The target is a DUF427 domain-containing protein: MPKAIWNGAVLAESDKCEIVENNYYFPPDAIKREFFKDSSTHTTCGWKGVASYYSVEVDGQVNKDAAWYYPTPKDAAKNIAGYIAFWKGVKVEA

The starting antibody Fv, with each chain numbered sequentially, is: VH: EVQLVESGGGLVQPGGSLRLSCAASGFTVYTTWIHWVRQAPGKGLEWVARINPRLGDIRYADSVKGRFTISADTSKNTAYLQMNSLRAEDTAVYYCAKDSKYSGGNFADVWGQGTLVTVSS VL: DIQMTQSPSSLSASVGDRVTITCRASQDILYNNANYLAWYQQKPGKAPKLLIYWADDLQSGVPSRFSGSGSGTDFTLTISSLQPEDFATYYCQQVLEPPYTFGQGTKVEIK

All structures here come from computer models, and the effects on binding are predicted from them rather than measured.

Heavy-chain T32→S leaves predicted binding essentially unchanged. Threonine and serine both only graze target Q61, so the methyl group at this CDR-H1 position seems dispensable. A backbone hydrogen bond between heavy-chain Y102 and target K64 disappears without evident cost. The starting design remains the template, the best design so far, on which the next variant is built.

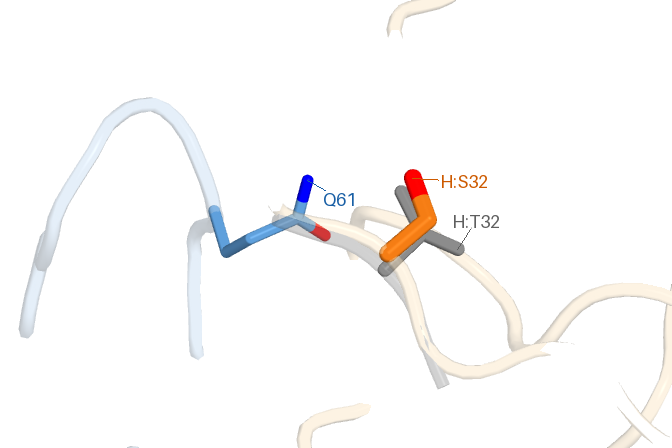
Heavy-chain T32→S beside target Q61, with the old side chain gray, the new one orange and the target blue. Here and below, any dashes link polar atoms that lie close in one sampled model; the text goes by what most predictions agree on, which may be fewer bonds.

With heavy-chain N52→K, the modelled interface improves. The CDR-H2 asparagine only brushes target N7, whereas lysine hydrogen-bonds to it, probably thanks to its longer reach. That bond appears to outweigh the loss of packing between heavy-chain L55 and the same target residue. This variant becomes the template.

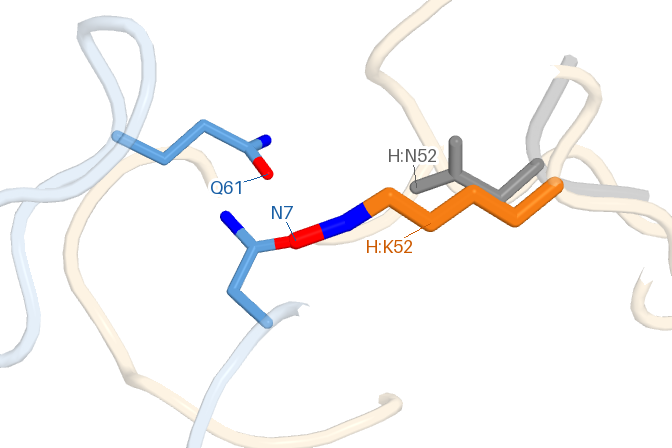
Heavy-chain N52→K with target N7 and Q61.

Heavy-chain S103→T makes no appreciable difference to predicted binding. Either residue in this part of CDR-H3 skims target V62 and N63, and the added methyl group finds no new partner. The template keeps serine.

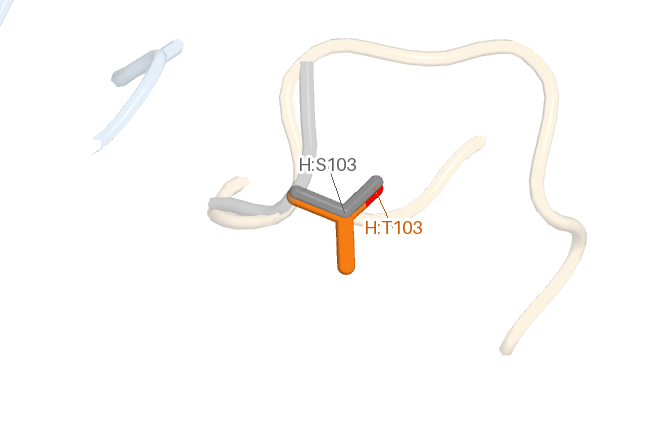
Heavy-chain S103→T, with no target residue near enough to draw.

Light-chain N32→D + A34→Y is predicted to weaken binding greatly. In the template, these CDR-L1 residues rest against target W87 and K88, respectively, but the variant cannot be placed reliably on the target. A charge beside tryptophan or a large ring in place of alanine could be responsible, and the pair cannot tell us which.

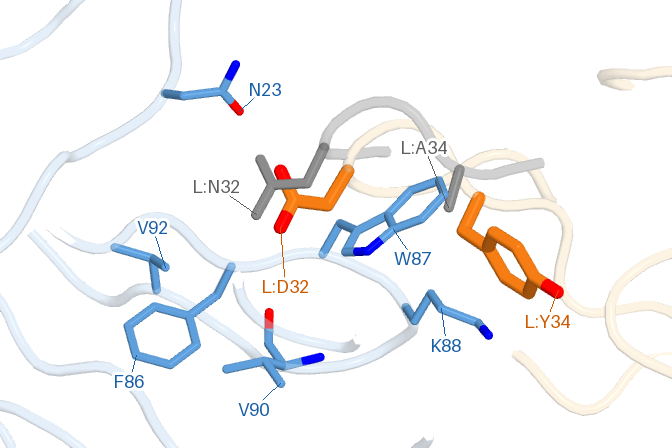
Light-chain N32→D + A34→Y among target residues including W87 and K88.

The modelled interface deteriorates sharply with heavy-chain T32→S + light-chain Y31→F. The CDR-L1 tyrosine lies against target K91 and hydrogen-bonds to the backbone of target V92. Phenylalanine, lacking the hydroxyl, loses the bond and most of the packing. Light-chain N32 also trades its packing on target W87 for a bond to the target F86 backbone, while heavy-chain D99 gains a bond to target Q61. Since the serine was neutral earlier, phenylalanine is the likelier cause.

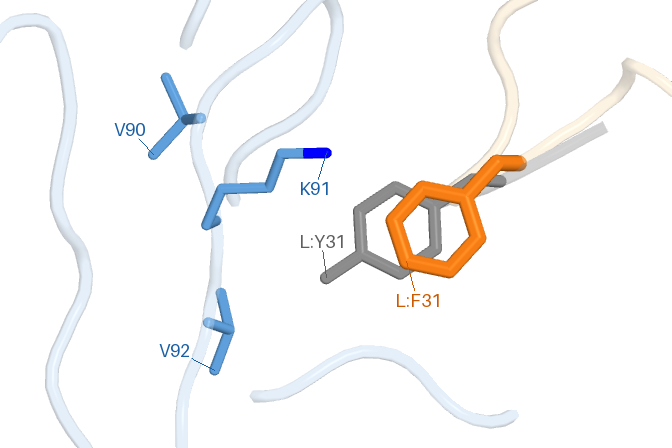
Light-chain Y31→F with target V90, K91 and V92.

Heavy-chain L55→Q + light-chain N33→K weakens predicted binding. The CDR-H2 leucine packs against target G8 and the CDR-L1 asparagine hydrogen-bonds to target N23, while their replacements make only glancing contacts. Either loss may matter, and a new bond from light-chain N32 to the target F86 backbone apparently cannot compensate.

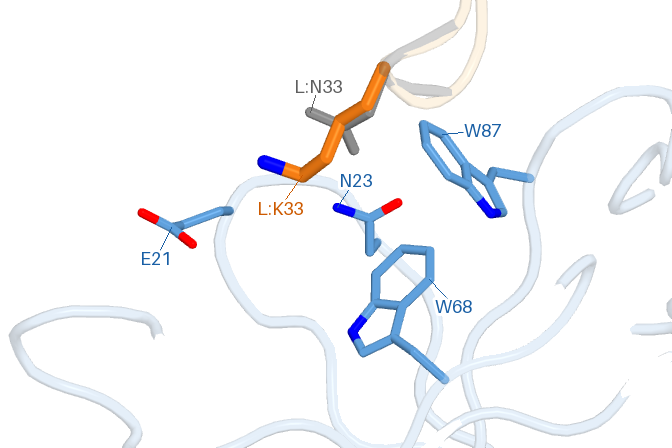
Light-chain N33→K with target E21, N23, W68 and W87.

Light-chain A34→E is predicted to weaken binding severely. Alanine sits against target K88, so glutamate might seem to offer a salt bridge, yet no trustworthy binding arrangement emerges. Both this variant and the one with tyrosine here suggest that the position has room only for a small side chain.

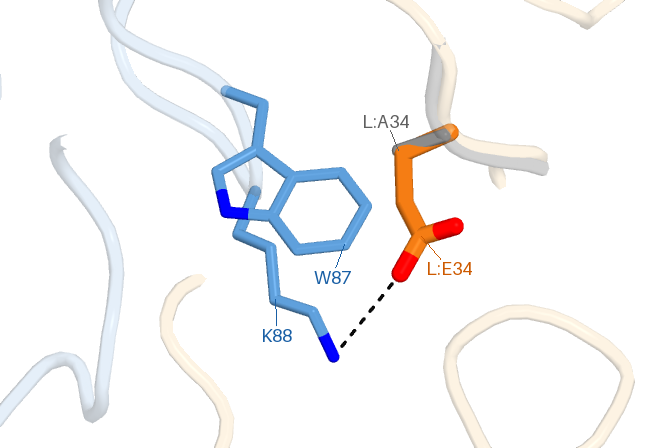
Light-chain A34→E beside target W87 and K88.

With heavy-chain R54→Y, the modelled interface deteriorates markedly. The CDR-H2 arginine forms a salt bridge with target D59, which the uncharged tyrosine hardly touches. The disturbance also reaches light-chain Y31 and N32, which lose their bond to target V92 and their packing on target W87, respectively. The charge pair may help hold the whole antibody in position.

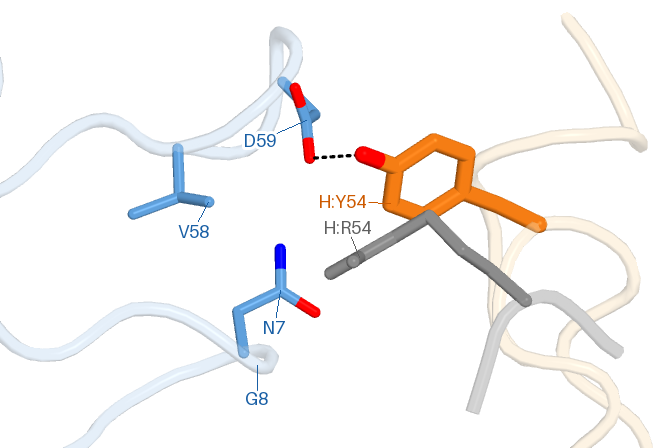
Heavy-chain R54→Y with target N7, G8, V58 and D59.

Light-chain Y31→L is predicted to weaken binding. Leucine keeps neither the packing on target K91 nor the bond to target V92, and finds no lasting substitute. Hydrophobic character alone seems insufficient here.

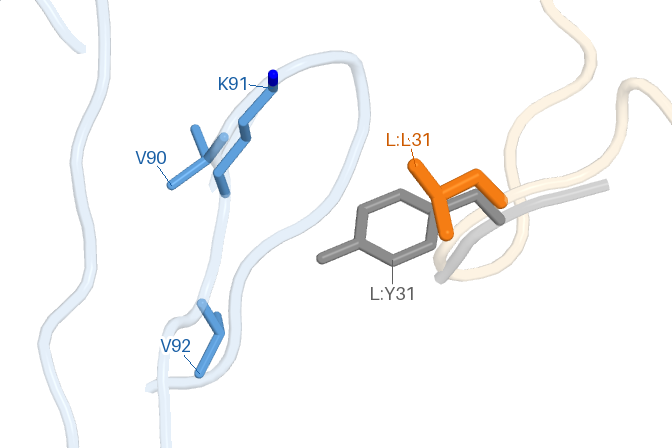
Light-chain Y31→L near target V90, K91 and V92.

Heavy-chain G104→V makes the modelled interface deteriorate. This CDR-H3 glycine hydrogen-bonds through its backbone to target W6, whereas valine packs against that residue instead. A branched side chain plausibly keeps the backbone from approaching closely enough to bond.

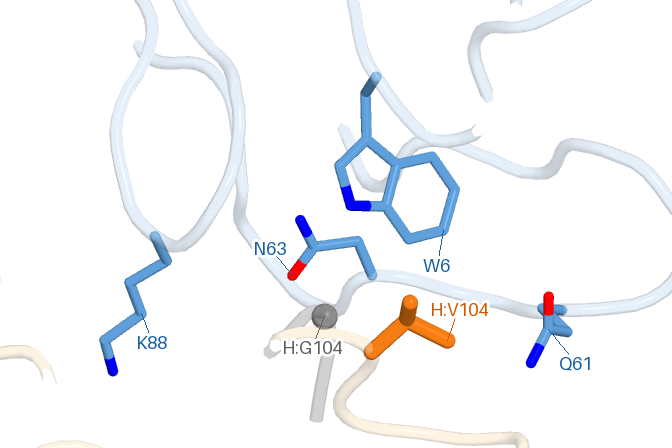
Heavy-chain G104→V with target W6, Q61, N63 and K88.

For light-chain Y31→N, predicted binding weakens. Asparagine can form hydrogen bonds, but it is probably too short to reach target V92, and it only grazes target K91. Light-chain N32 again leaves target W87 for the target F86 backbone.

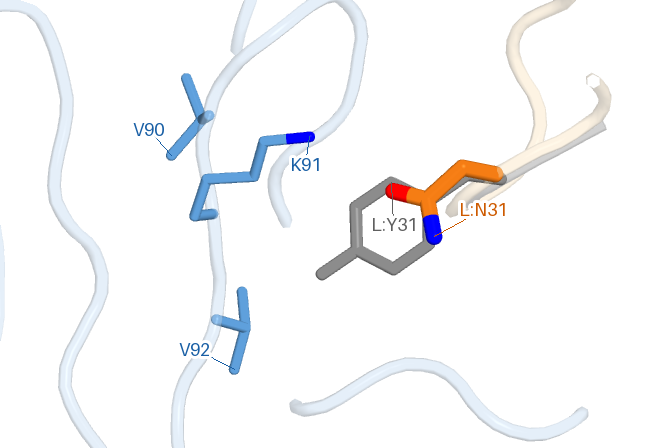
Light-chain Y31→N alongside target V90, K91 and V92.

With heavy-chain T31→N + light-chain Y31→D, the modelled interface deteriorates. In CDR-H1, packing on target D59 gives way to a hydrogen bond with its backbone, while the light-chain aspartate loses both of the tyrosine's contacts. Heavy-chain R54 and light-chain N32 gain hydrogen bonds, but packing is lost at target G8, W87 and G89. New hydrogen bonds therefore need not mean a better fit overall.

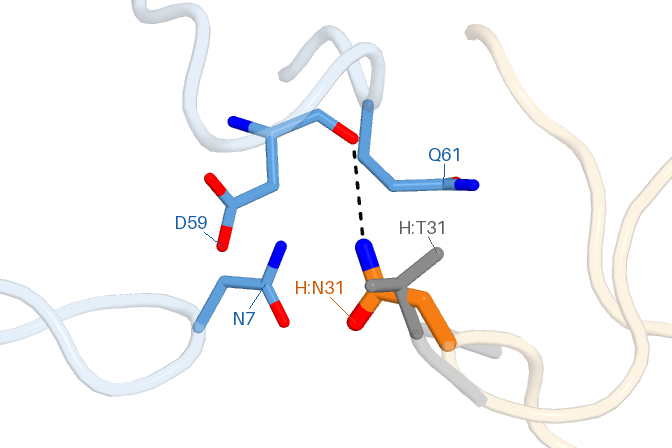
Heavy-chain T31→N with target N7, D59 and Q61.

Light-chain N32→Y is expected to weaken binding. The larger side chain settles against target Y24 and V92 in place of target W87. The original contact appears more valuable, or the ring may be awkward to accommodate.

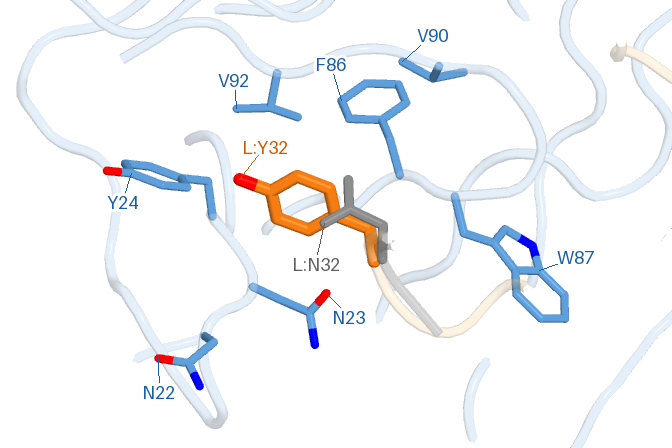
Light-chain N32→Y among target residues including Y24, W87 and V92.

Heavy-chain R54→H + K101→L greatly weakens predicted binding. Histidine, shorter than arginine and mostly neutral, loses the salt bridge to target D59. In CDR-H3, leucine gives up the lysine's packing on target Q61 and its backbone bond to target V62, showing that a replacement can disturb more than side-chain contacts. Heavy-chain T31 gains a bond to target Q61, but light-chain Y31 loses its bond to target V92. The share of each replacement is unresolved.

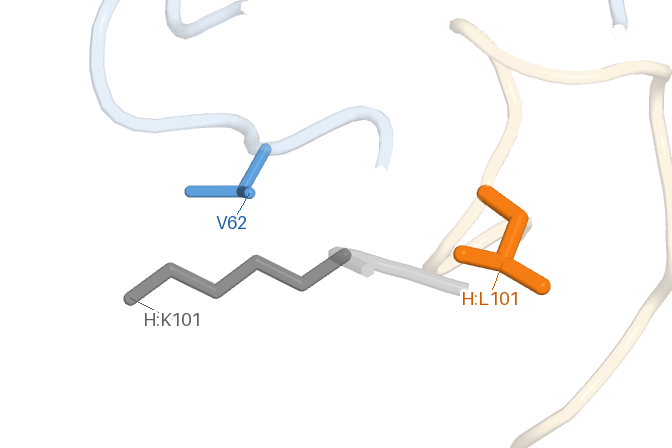
Heavy-chain K101→L beside target V62, with the old binder overlaid on the new pose.

Light-chain Y31→R causes the modelled interface to deteriorate. Arginine has length and hydrogen-bond donors, yet it holds on to neither target K91 nor V92, perhaps partly because the lysine repels it. Light-chain N32 also loses its packing against target W87.

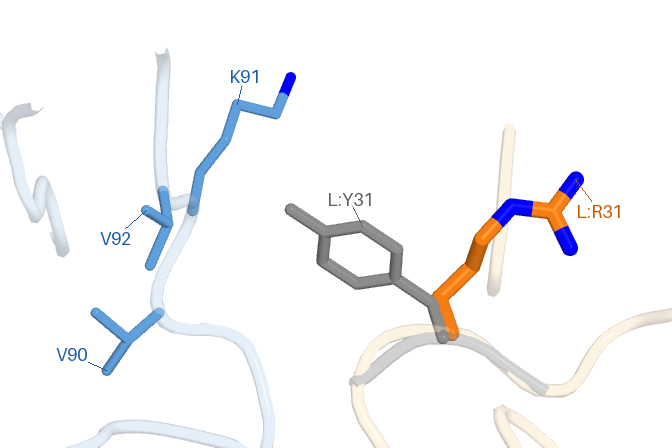
Light-chain Y31→R with target V90, K91 and V92.

Heavy-chain R54→K + G104→K is predicted to weaken binding substantially. Lysine at 54 preserves the salt bridge with target D59 and packs against it, whereas lysine at 104 loses the backbone bond to target W6 and makes no stable contact. Together with the valine result, this points toward the loss of glycine, although neither lysine is tested alone.

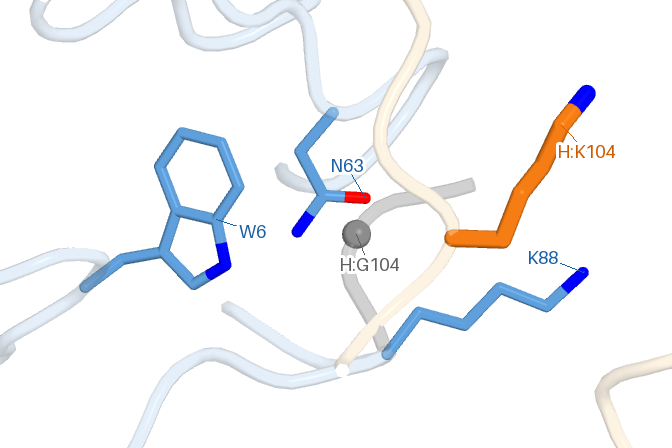
Heavy-chain G104→K with target W6, N63 and K88.

Heavy-chain D99→N is predicted to strengthen binding. Neither residue at this CDR-H3 position touches the target consistently, so the contacts do not explain the gain. Removing a negative charge might alter the loop's shape or electrostatics. The replacement joins heavy-chain K52 in the template.

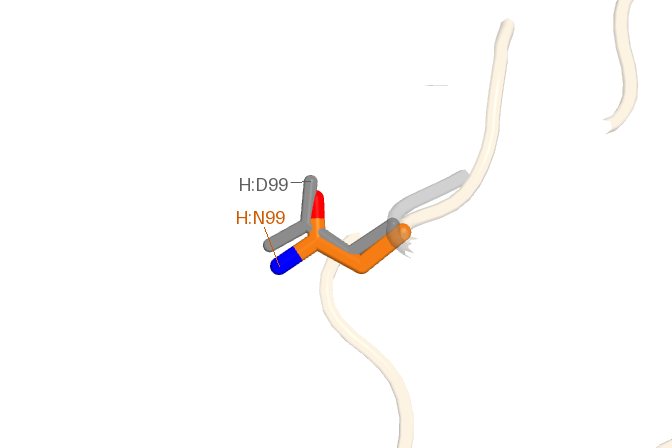
Heavy-chain D99→N, with no target residue close enough to show.

With heavy-chain T32→S + S100→H, the modelled interface improves. Position 32 still only brushes target Q61, and the CDR-H3 histidine loses even the faint contact its predecessor had there. Heavy-chain W33, however, now packs against target N7, suggesting an indirect adjustment of the loops. Serine at 32 was neutral on the starting design, but histidine is never tested alone, so the credit belongs to the pair. Both are kept.

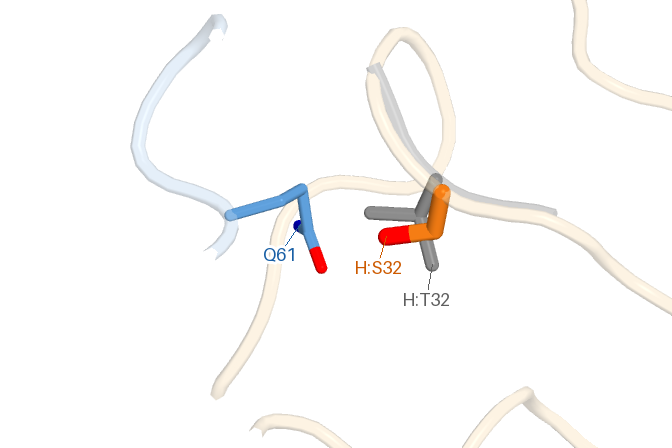
Heavy-chain T32→S next to target Q61.

The best design carries heavy-chain T32→S + N52→K + D99→N + S100→H and is predicted to bind far more strongly than the start, with a confidently modelled interface: VH: EVQLVESGGGLVQPGGSLRLSCAASGFTVYTSWIHWVRQAPGKGLEWVARIKPRLGDIRYADSVKGRFTISADTSKNTAYLQMNSLRAEDTAVYYCAKNHKYSGGNFADVWGQGTLVTVSS VL: DIQMTQSPSSLSASVGDRVTITCRASQDILYNNANYLAWYQQKPGKAPKLLIYWADDLQSGVPSRFSGSGSGTDFTLTISSLQPEDFATYYCQQVLEPPYTFGQGTKVEIK

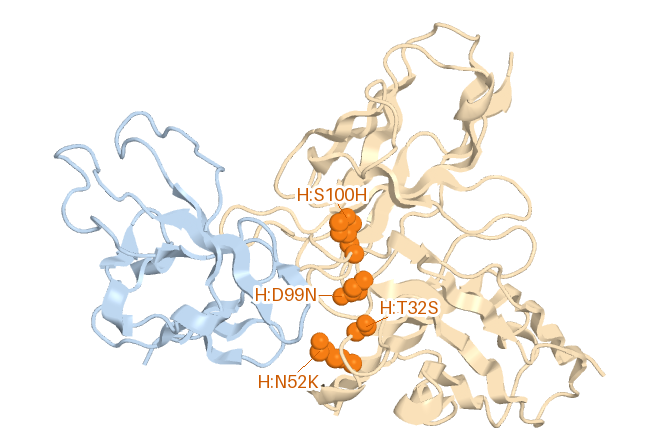
The final complex, with the target pale blue, the binder pale orange and the side chains that differ from the start as orange spheres.

Against this target, the predictions favor a heavy chain with a long hydrogen-bond donor at 52 for target N7 and a positive charge at 54 for target D59. Heavy-chain T31, W33 and L55 supply packing around them. In CDR-H3, backbone bonds run from Y102 to target K64 and from G104 to target W6, and glycine is preferred at 104. Neutral heavy-chain N99 and the S32 and H100 pair seem to help indirectly.

On the light chain, the predictions favor the original residues. Tyrosine at 31 offers both a ring for target K91 and a hydroxyl for the target V92 backbone. Asparagines at 32 and 33 meet target W87 and N23, and a small residue at 34 fits against target K88. Light-chain Y36, W54 and D57, never varied, hold the target K88–G89 loop through aromatic packing, a hydrogen bond and a salt bridge. The models argue against replacing light-chain Y31, enlarging light-chain N32, light-chain A34 or heavy-chain G104, and removing the charge that faces target D59.